Serial substitutions in a minibinder modelled against a TIGR01841 family phasin

The target is a TIGR01841 family phasin from Phyllobacteriaceae, and the chain shown may be one domain of it.
Target sequence: MMQSFEDTNKLGKEYMDSGLTSAAALSKGFQAIAVETTEFSKKSFETATAAVEKLVAAKSLDTAIEVQSDYAKQAYEAFVAEATKLSDLYADLVKDAYKPFESVVSKTV
Starting binder, a 92-residue minibinder: GPSSGPSSEAAEAVASMIAKLAAEAPNLDSEDAVRKFLSLSKSIKSLLESLLDDGPLSPPEFREAVDSLAPILNEVAFKIVVRKLKKEEKKQ

Predicted complex (target, then binder):
Amino acid sequence: MMQSFEDTNKLGKEYMDSGLTSAAALSKGFQAIAVETTEFSKKSFETATAAVEKLVAAKSLDTAIEVQSDYAKQAYEAFVAEATKLSDLYADLVKDAYKPFESVVSKTV
Amino acid sequence: GPSSGPSSEAAEAVASMIAKLAAEAPNLDSEDAVRKFLSLSKSIKSLLESLLDDGPLSPPEFREAVDSLAPILNEVAFKIVVRKLKKEEKKQ
Repeated sequence: MMQSFEDTNKLGKEYMDSGLTSAAALSKGFQAIAVETTEFSKKSFETATAAVEKLVAAKSLDTAIEVQSDYAKQAYEAFVAEATKLSDLYADLVKDAYKPFESVVSKTV
Repeated sequence: GPSSGPSSEAAEAVASMIAKLAAEAPNLDSEDAVRKFLSLSKSIKSLLESLLDDGPLSPPEFREAVDSLAPILNEVAFKIVVRKLKKEEKKQ
């Protein structure tokens, strides 16, 4: 009786502690995503303005087309790289948010 | 301090700049117009750098607006430059 009551209270406390740890992991993970997306926006904008400066300096249609083709390729590659980084960050977020509950869930199943 | 609105105010300022660039794009037809366009874009770049260096981090709506602006900026500049260079070829 006494040990069963103490086990129930201990498990309830473990659920609350896991929830607090999970909330902290979510906050940290969303912050990491916000930092990454802000850096991507800055880098993408720098690439776009650099391409515009090259376009203004172009002396032939062939050069202008080449600058535009190179920008399109850089933008695509940067977007694919960013999608990969974000996918990894979201996967880490989900894993880190669930991780505190792993031992508690196994005890109640 | 006056930190309660810096990222929101920056996002609104960028959104206003985007709307102005979009409205002016059909009328841009000279190298001087492209340089004005670049000057506005440099202001946006400075805002992004400030938000990264001094935090707080930019809101998602601001990042989305900036990301959508980059291809518009490049497309408008390309059209203007191509138009200019085609006129110069006719002067052979």
Structures and binding outcomes alike were computed, and none was measured in an experiment.

The first candidate carried p.Asn27Lys + p.Asn74Tyr in the starting binder. Asn27, in helix 1, had no steady contact with the target. Asn74, in helix 3, hydrogen-bonded to target Gln68 and lay against target Tyr71. With p.Asn27Lys + p.Asn74Tyr, the binder was predicted to bind more tightly, and both substitutions were carried forward. Lys27 still made no steady contact. Tyr74 kept the hydrogen bond to Gln68 and the contact with Tyr71, and also reached target Ala51, Val52 and Leu55. The likely reason is that a large aromatic ring covers more of this mostly nonpolar patch while its hydroxyl still suits Gln68, although the pair was not separated.

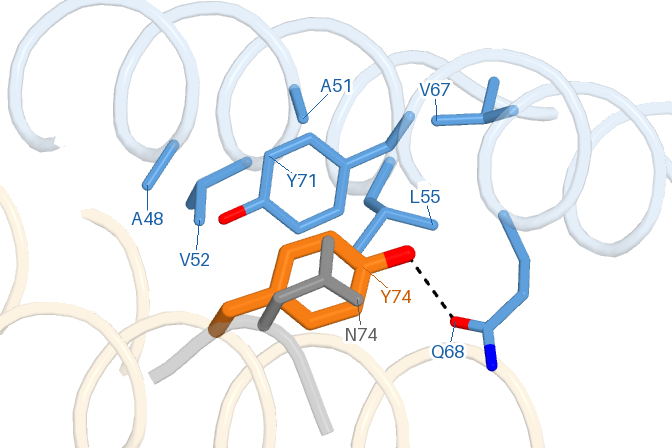
Close-up of p.Asn74Tyr, with the old side chain in gray, the new one in orange and target residues, including Gln68 and Tyr71, in blue. Each close-up shows one of several predicted models, with close polar atoms joined by dashes; the description keeps to bonds found in a majority of the models.

The next candidate combined p.Lys20Leu + p.Val81Ile. Lys20, in helix 1, had no steady target contact, whereas Val81, in helix 3, touched target Leu55. What was modelled here was p.Lys20Leu + p.Val81Ile, and it appeared to enhance predicted binding to the target, so both substitutions joined the best design so far. Leu20 remained without a steady contact, and Ile81 still met Leu55. Isoleucine's slightly larger nonpolar side chain may fill the space beside Leu55 better, but the contacts did not show which substitution mattered.

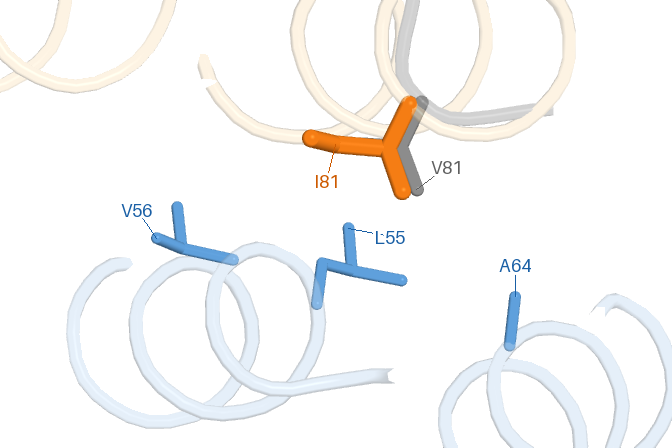
Close-up of p.Val81Ile, with target Leu55, Val56 and Ala64.

p.Pro59Gly + p.Ala70Val came next, both in helix 3. Pro59 made only marginal contact with target Thr38, and Ala70 rested against target Phe45. Following p.Pro59Gly + p.Ala70Val, the binder–target complex showed impaired predicted binding, and the best design so far was kept. Gly59 and Val70 retained the contacts of the residues they replaced, while binder Leu38 lost its contact with target Glu53. That single loss hardly explains the result; glycine's greater flexibility may have contributed.

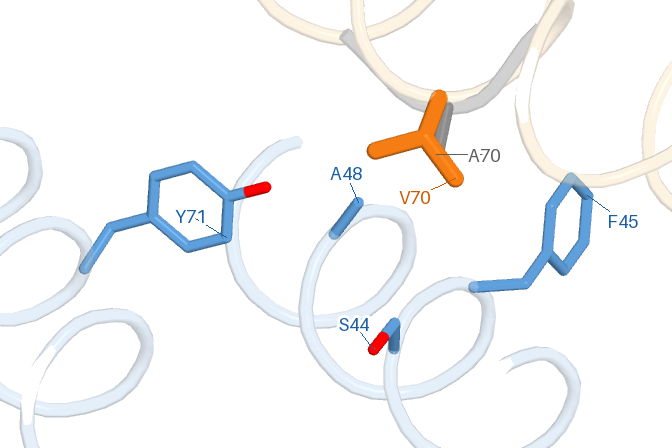
Close-up of p.Ala70Val, with target Ser44, Phe45, Ala48 and Tyr71.

The following candidate carried p.Ser58Thr + p.Arg63Phe. Ser58, in a loop, had no steady target contact in the best design so far. Arg63, in helix 3, hydrogen-bonded to target Thr37 and Thr38 and also lay against target Ser41. With p.Ser58Thr + p.Arg63Phe, the binder was expected to bind far less tightly, and neither substitution was kept. Thr58 made only a marginal contact with Thr38. Phe63 still touched Thr37 and Thr38 but lost the hydrogen bonds and Ser41, and neighboring binder Phe62 lost target Thr38 and Lys42. A bulky, nonpolar ring probably fits poorly among these hydroxyl-bearing residues.

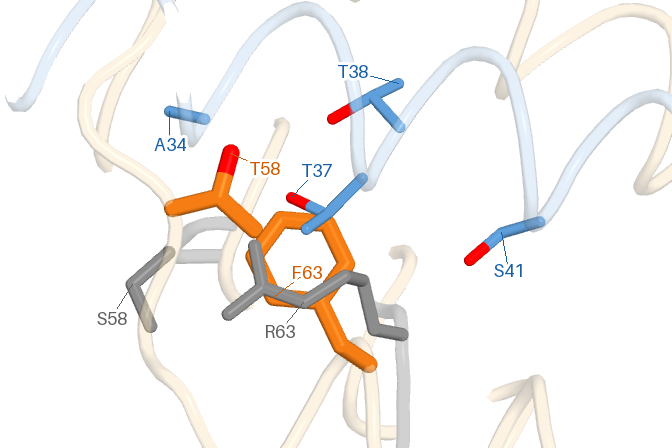
Close-up of p.Arg63Phe + p.Ser58Thr, with target Ala34, Thr37, Thr38 and Ser41.

Position 63 was changed again in p.Arg35Lys + p.Arg63Leu. Arg35, in helix 2, lay against target Val56, and Arg63 had the same contacts with Thr37, Thr38 and Ser41 as before. What was modelled in this case was p.Arg35Lys + p.Arg63Leu, and it appeared to impair predicted binding to the target severely; the best design so far stood. Lys35 still touched Val56, but Leu63 touched only Thr38. Binder Phe62 again lost Thr38 and Lys42, binder Glu31 lost Val56, and binder Glu49 came close to target Glu46, a like charge. Leucine cannot hydrogen-bond through its side chain and offers little to a polar patch, which may account for part of the loss.

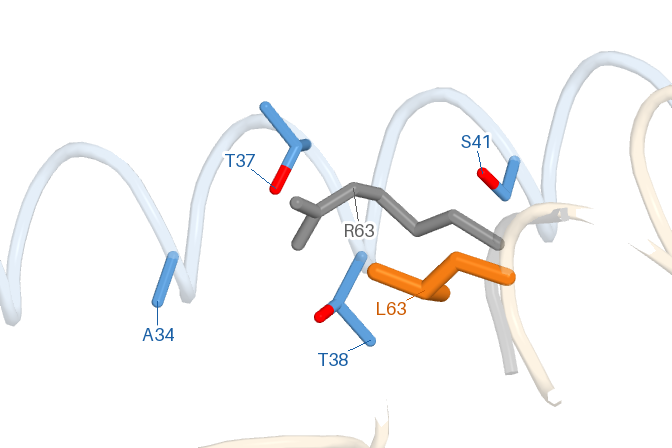
Close-up of p.Arg63Leu, with target Ala34, Thr37, Thr38 and Ser41.

A further candidate paired p.Arg63Leu + p.Tyr74Asn, the second restoring the starting residue at position 74. Arg63 still bonded to target Thr37 and Thr38, and Tyr74 covered target Ala51, Leu55, Gln68 and Tyr71, with a hydrogen bond to Gln68. Following p.Arg63Leu + p.Tyr74Asn, the binder–target complex showed greatly impaired predicted binding, and neither substitution was adopted. Leu63 touched Thr37 and Thr38 without hydrogen bonds. Asn74 kept the bond to Gln68 and the contact with Tyr71 but no longer reached Ala51 or Leu55. The smaller side chain leaves nonpolar surface uncovered, a plausible contribution that cannot be separated from that of Leu63.

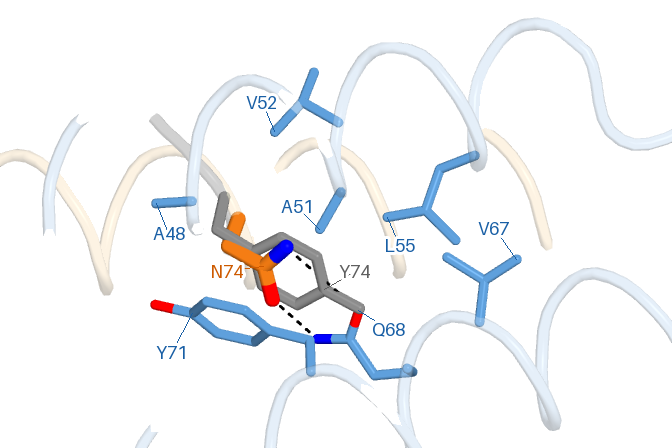
Close-up of p.Tyr74Asn, with target Ala51, Leu55, Gln68 and Tyr71 among the residues drawn.

p.Arg63Thr was then tested alone. It replaced the long, charged side chain that hydrogen-bonded to target Thr37 and Thr38 and also touched Ser41. With p.Arg63Thr, the binder was predicted to bind more tightly, and the substitution was carried forward. Thr63 kept contact with all three target residues but made no hydrogen bond to them. Elsewhere, binder Glu49 gained target Lys42, Leu52 gained Thr38 and Pro59 gained Ala34. A small side chain with some polar character probably sits closer to this patch than a long charged one or a bulky nonpolar one, and that fit seems to have outweighed the lost hydrogen bonds.

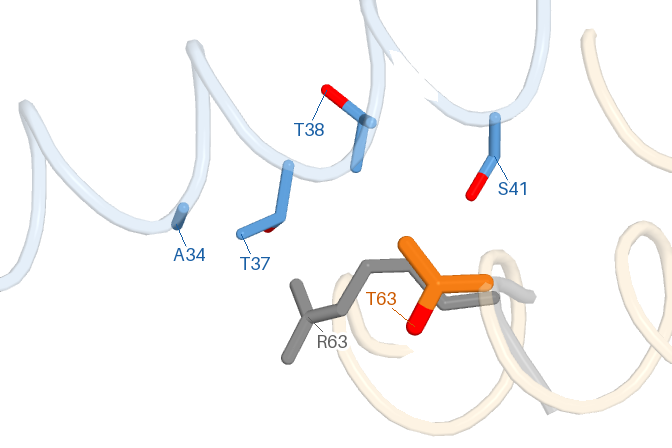
Close-up of p.Arg63Thr, with target Ala34, Thr37, Thr38 and Ser41.

p.Lys86Tyr changed a residue near the end of helix 3, where Lys86 lay against target Leu61. What was modelled here was p.Lys86Tyr, and it appeared to impair predicted binding to the target; Lys86 was retained. Tyr86 still touched Leu61, and binder Leu73 even gained target Phe45. The contacts therefore do not explain the decline.

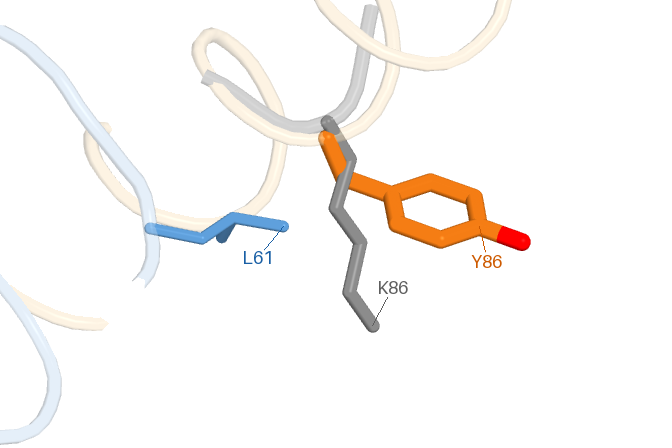
Close-up of p.Lys86Tyr, with target Leu61.

The next candidate carried p.Ala13Arg + p.Thr63Phe. Ala13, in helix 1, had no steady target contact, while Thr63 touched target Thr37, Thr38 and Ser41. Following p.Ala13Arg + p.Thr63Phe, the binder–target complex showed greatly impaired predicted binding, and the best design so far was unchanged. Arg13 gained no steady contact, and Phe63 kept only Thr38. Binder Lys45 lost its salt bridge with target Glu46, Pro59 lost Ala34 and Phe62 lost Thr38. The large aromatic ring may have disturbed the close fit that threonine allowed, though Arg13 could also have contributed.

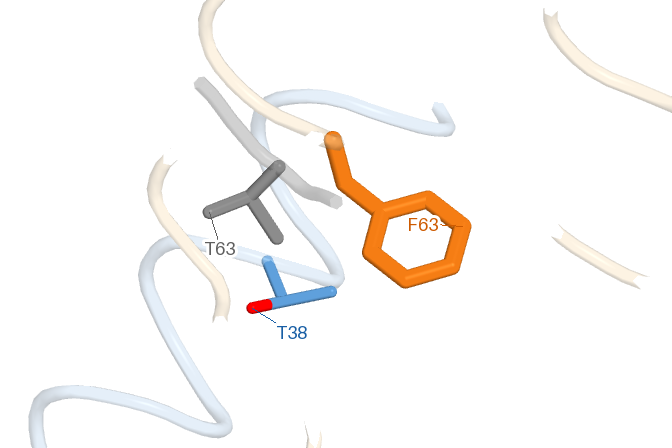
Close-up of p.Thr63Phe, with the old binder laid onto the new pose and target Thr38 drawn.

p.Glu49Phe altered helix 2, where Glu49 lay against target Lys42. With p.Glu49Phe, the binder was expected to bind far less tightly, and Glu49 was kept. Phe49 still touched Lys42, and binder Lys45 gained target Glu46 while Leu73 gained Phe45. Against that, binder Glu31 lost target Val56, binder Lys42 lost target Thr49 and Lys45 lost target Lys42. The likely cost is the negative charge that had faced the positive charge of Lys42.

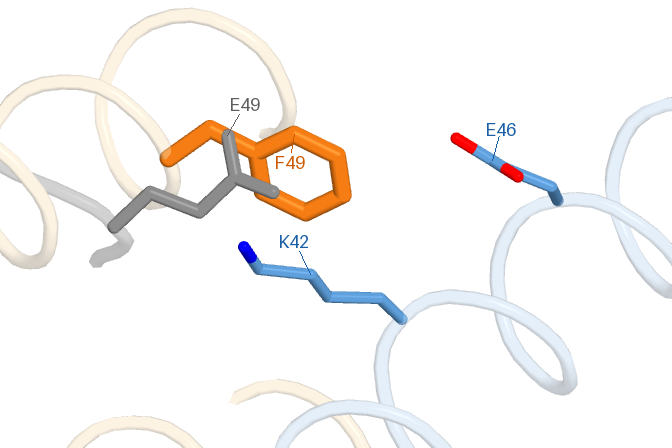
Close-up of p.Glu49Phe, with target Lys42 and Glu46.

p.Ala22Asp + p.Ser30Asp placed two acids away from the interface. Neither Ala22, in helix 1, nor Ser30, in a loop, had a steady target contact. What was modelled in this case was p.Ala22Asp + p.Ser30Asp, and it appeared to leave predicted binding to the target essentially unaffected; the substitutions were not carried forward. Neither aspartate made a steady contact, which is consistent with the small effect.

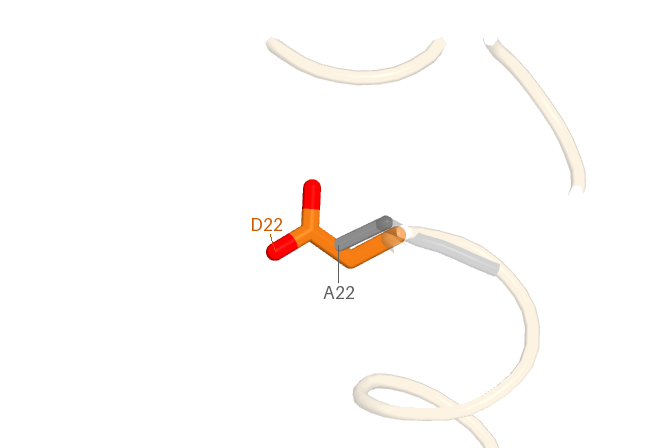
Close-up of p.Ala22Asp, where no target residue is near enough to be drawn.

p.Thr63Asp + p.Leu73Glu introduced two acids into helix 3 at the interface itself. Thr63 touched target Thr37, Thr38 and Ser41, and Leu73 lay against target Val52. Following p.Thr63Asp + p.Leu73Glu, the binder–target complex showed greatly impaired predicted binding, and both original residues stayed. Asp63 hydrogen-bonded to Thr37 and Thr38, and Glu73 hydrogen-bonded to target Thr49 while still touching Val52. Yet binder Leu38 lost Thr49, and binder Lys45 and Glu49 both lost target Lys42. Bringing charge into a largely uncharged contact surface may have cost more than the new hydrogen bonds returned; the share of each acid is unknown.

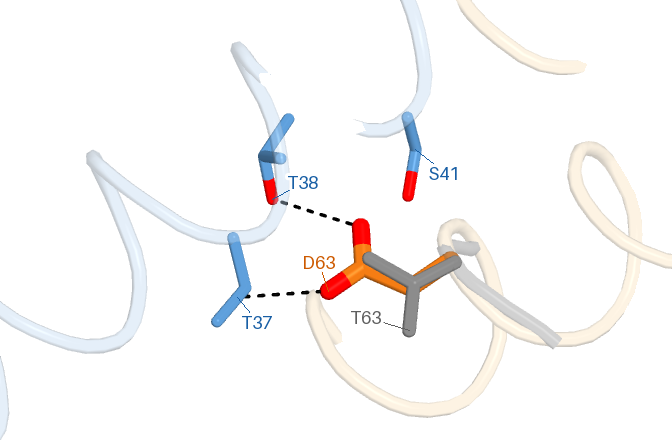
Close-up of p.Thr63Asp, with target Thr37, Thr38 and Ser41.

p.Asp67Ala removed an acid from helix 3 that hydrogen-bonded to target Ser41. With p.Asp67Ala, the binder was predicted to bind less tightly, and Asp67 was retained. Ala67 touched target Phe40 and Ser41, and its backbone hydrogen-bonded to Ser41. Binder Ser41 gained a hydrogen bond to target Thr49, Ile44 gained Phe45 and Lys45 gained Glu46, but Glu31 and Arg35 lost target Val56 and Lys45 lost Lys42. Alanine has no polar side-chain group to offer Ser41, which probably outweighed the new contacts.

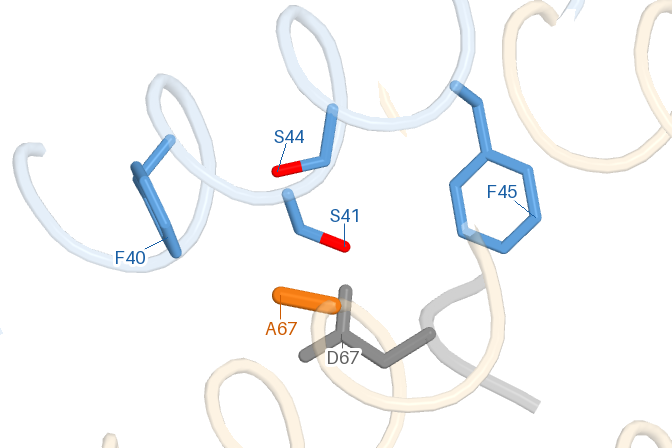
Close-up of p.Asp67Ala, with target Phe40, Ser41, Ser44 and Phe45.

p.Tyr74Leu + p.Phe78Tyr changed two neighbors on helix 3. Tyr74 covered target Ala51, Val52, Leu55, Gln68 and Tyr71 and hydrogen-bonded to Gln68; Phe78 touched Leu55 and Gln68. What was modelled here was p.Tyr74Leu + p.Phe78Tyr, and it appeared to impair predicted binding to the target, so neither was kept. Leu74 touched Ala48, Val52 and Tyr71 but lost Gln68 along with its hydrogen bond, as well as Ala51 and Leu55. Tyr78 kept the contacts of Phe78. Leucine lacks both the ring and the hydroxyl of tyrosine, a probable but unisolated cause.

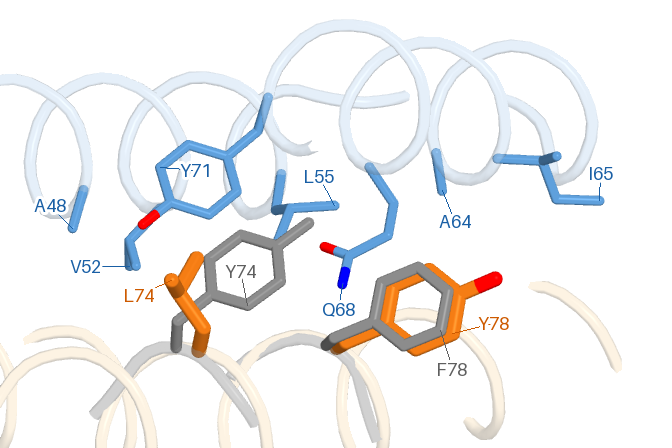
Close-up of p.Tyr74Leu + p.Phe78Tyr, with target Val52, Leu55, Gln68 and Tyr71 among the residues drawn.

p.Ala70Gln + p.Glu89Pro followed, also in helix 3. Ala70 made marginal contact with target Phe45 and Ala48, and Glu89 with Leu61. Following p.Ala70Gln + p.Glu89Pro, the binder–target complex showed impaired predicted binding, and the best design so far remained in place. Gln70 touched target Ser44, Phe45 and Ala48, and hydrogen-bonded to the backbone of Phe45 and to Tyr71. Pro89 made only a marginal contact with Lys59. Meanwhile, Thr63 lost Thr37, Thr38 and Ser41. The larger side chain at position 70 may have shifted the binder away from that patch, although Pro89 cannot be excluded.

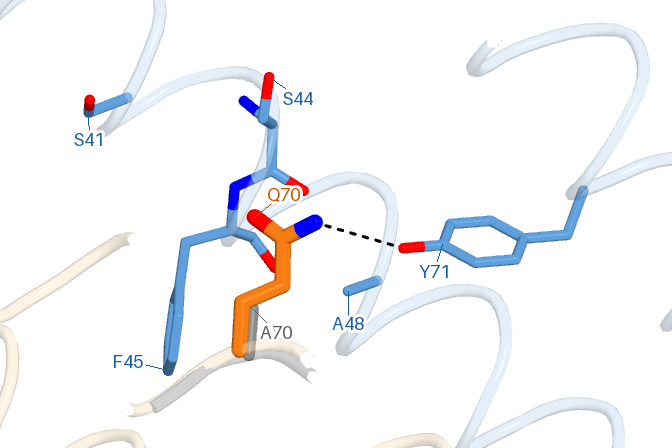
Close-up of p.Ala70Gln, with target Ser41, Ser44, Phe45, Ala48 and Tyr71.

p.Ala13Arg was also tried on its own, at the helix 1 position without a steady target contact. With p.Ala13Arg, the binder was expected to bind less tightly, and Ala13 was kept. Arg13 made no steady contact either, and the only recorded change was that binder Leu85 lost target Ala58. The contacts offer no clear reason for the result.

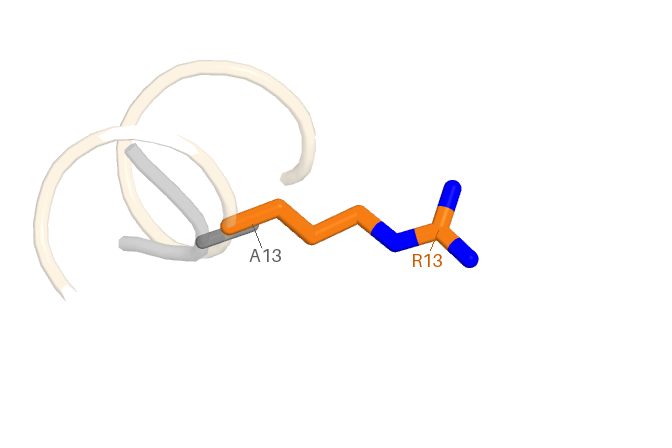
Close-up of p.Ala13Arg, where no target residue is near enough to be drawn.

The overall best design was therefore the one reached with p.Arg63Thr, which also carried p.Lys20Leu, p.Asn27Lys, p.Asn74Tyr and p.Val81Ile. Its predicted binding was far better than that of the starting binder, and its modelled interface was confidently placed.
Final binder sequence: GPSSGPSSEAAEAVASMIALLAAEAPKLDSEDAVRKFLSLSKSIKSLLESLLDDGPLSPPEFTEAVDSLAPILYEVAFKIIVRKLKKEEKKQ

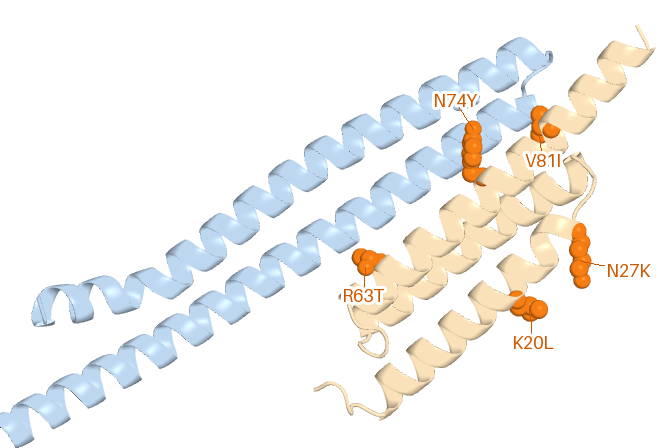
The whole final complex, with the target in pale blue, the binder in pale orange and the side chains that differ from the start as orange spheres.

Taken together, the predictions favor a binder that presents helices 2 and 3 to the target, with nonpolar side chains along the central stripe. Binder Leu38, Leu73, Ala77, Phe78 and Ile81 meet target residues such as Val52, Leu55 and Val56, while Val66 and Leu69 meet Phe45. Acid at position 73 is best avoided, though it was tested only together with Asp63. Position 74 favors tyrosine, which joins broad nonpolar contact to a hydrogen bond with target Gln68; asparagine and leucine did worse, each alongside another change.

Position 63 favors a small side chain with some polar character beside target Thr37, Thr38 and Ser41. Threonine alone improved on arginine, whereas every candidate with phenylalanine, leucine or aspartate there fell far behind, always with a second substitution present. Single changes support an acid at position 67, near target Ser41, and another at position 49, near target Lys42. Position 70 seems to favor alanine, since valine and glutamine both accompanied losses, again in pairs. Lysine at 86 and alanine at 13 were also preferred, for reasons the contacts leave open. Gaining a hydrogen bond was not enough by itself: the predictions favor matching size and polarity to each patch without disturbing the contacts around it.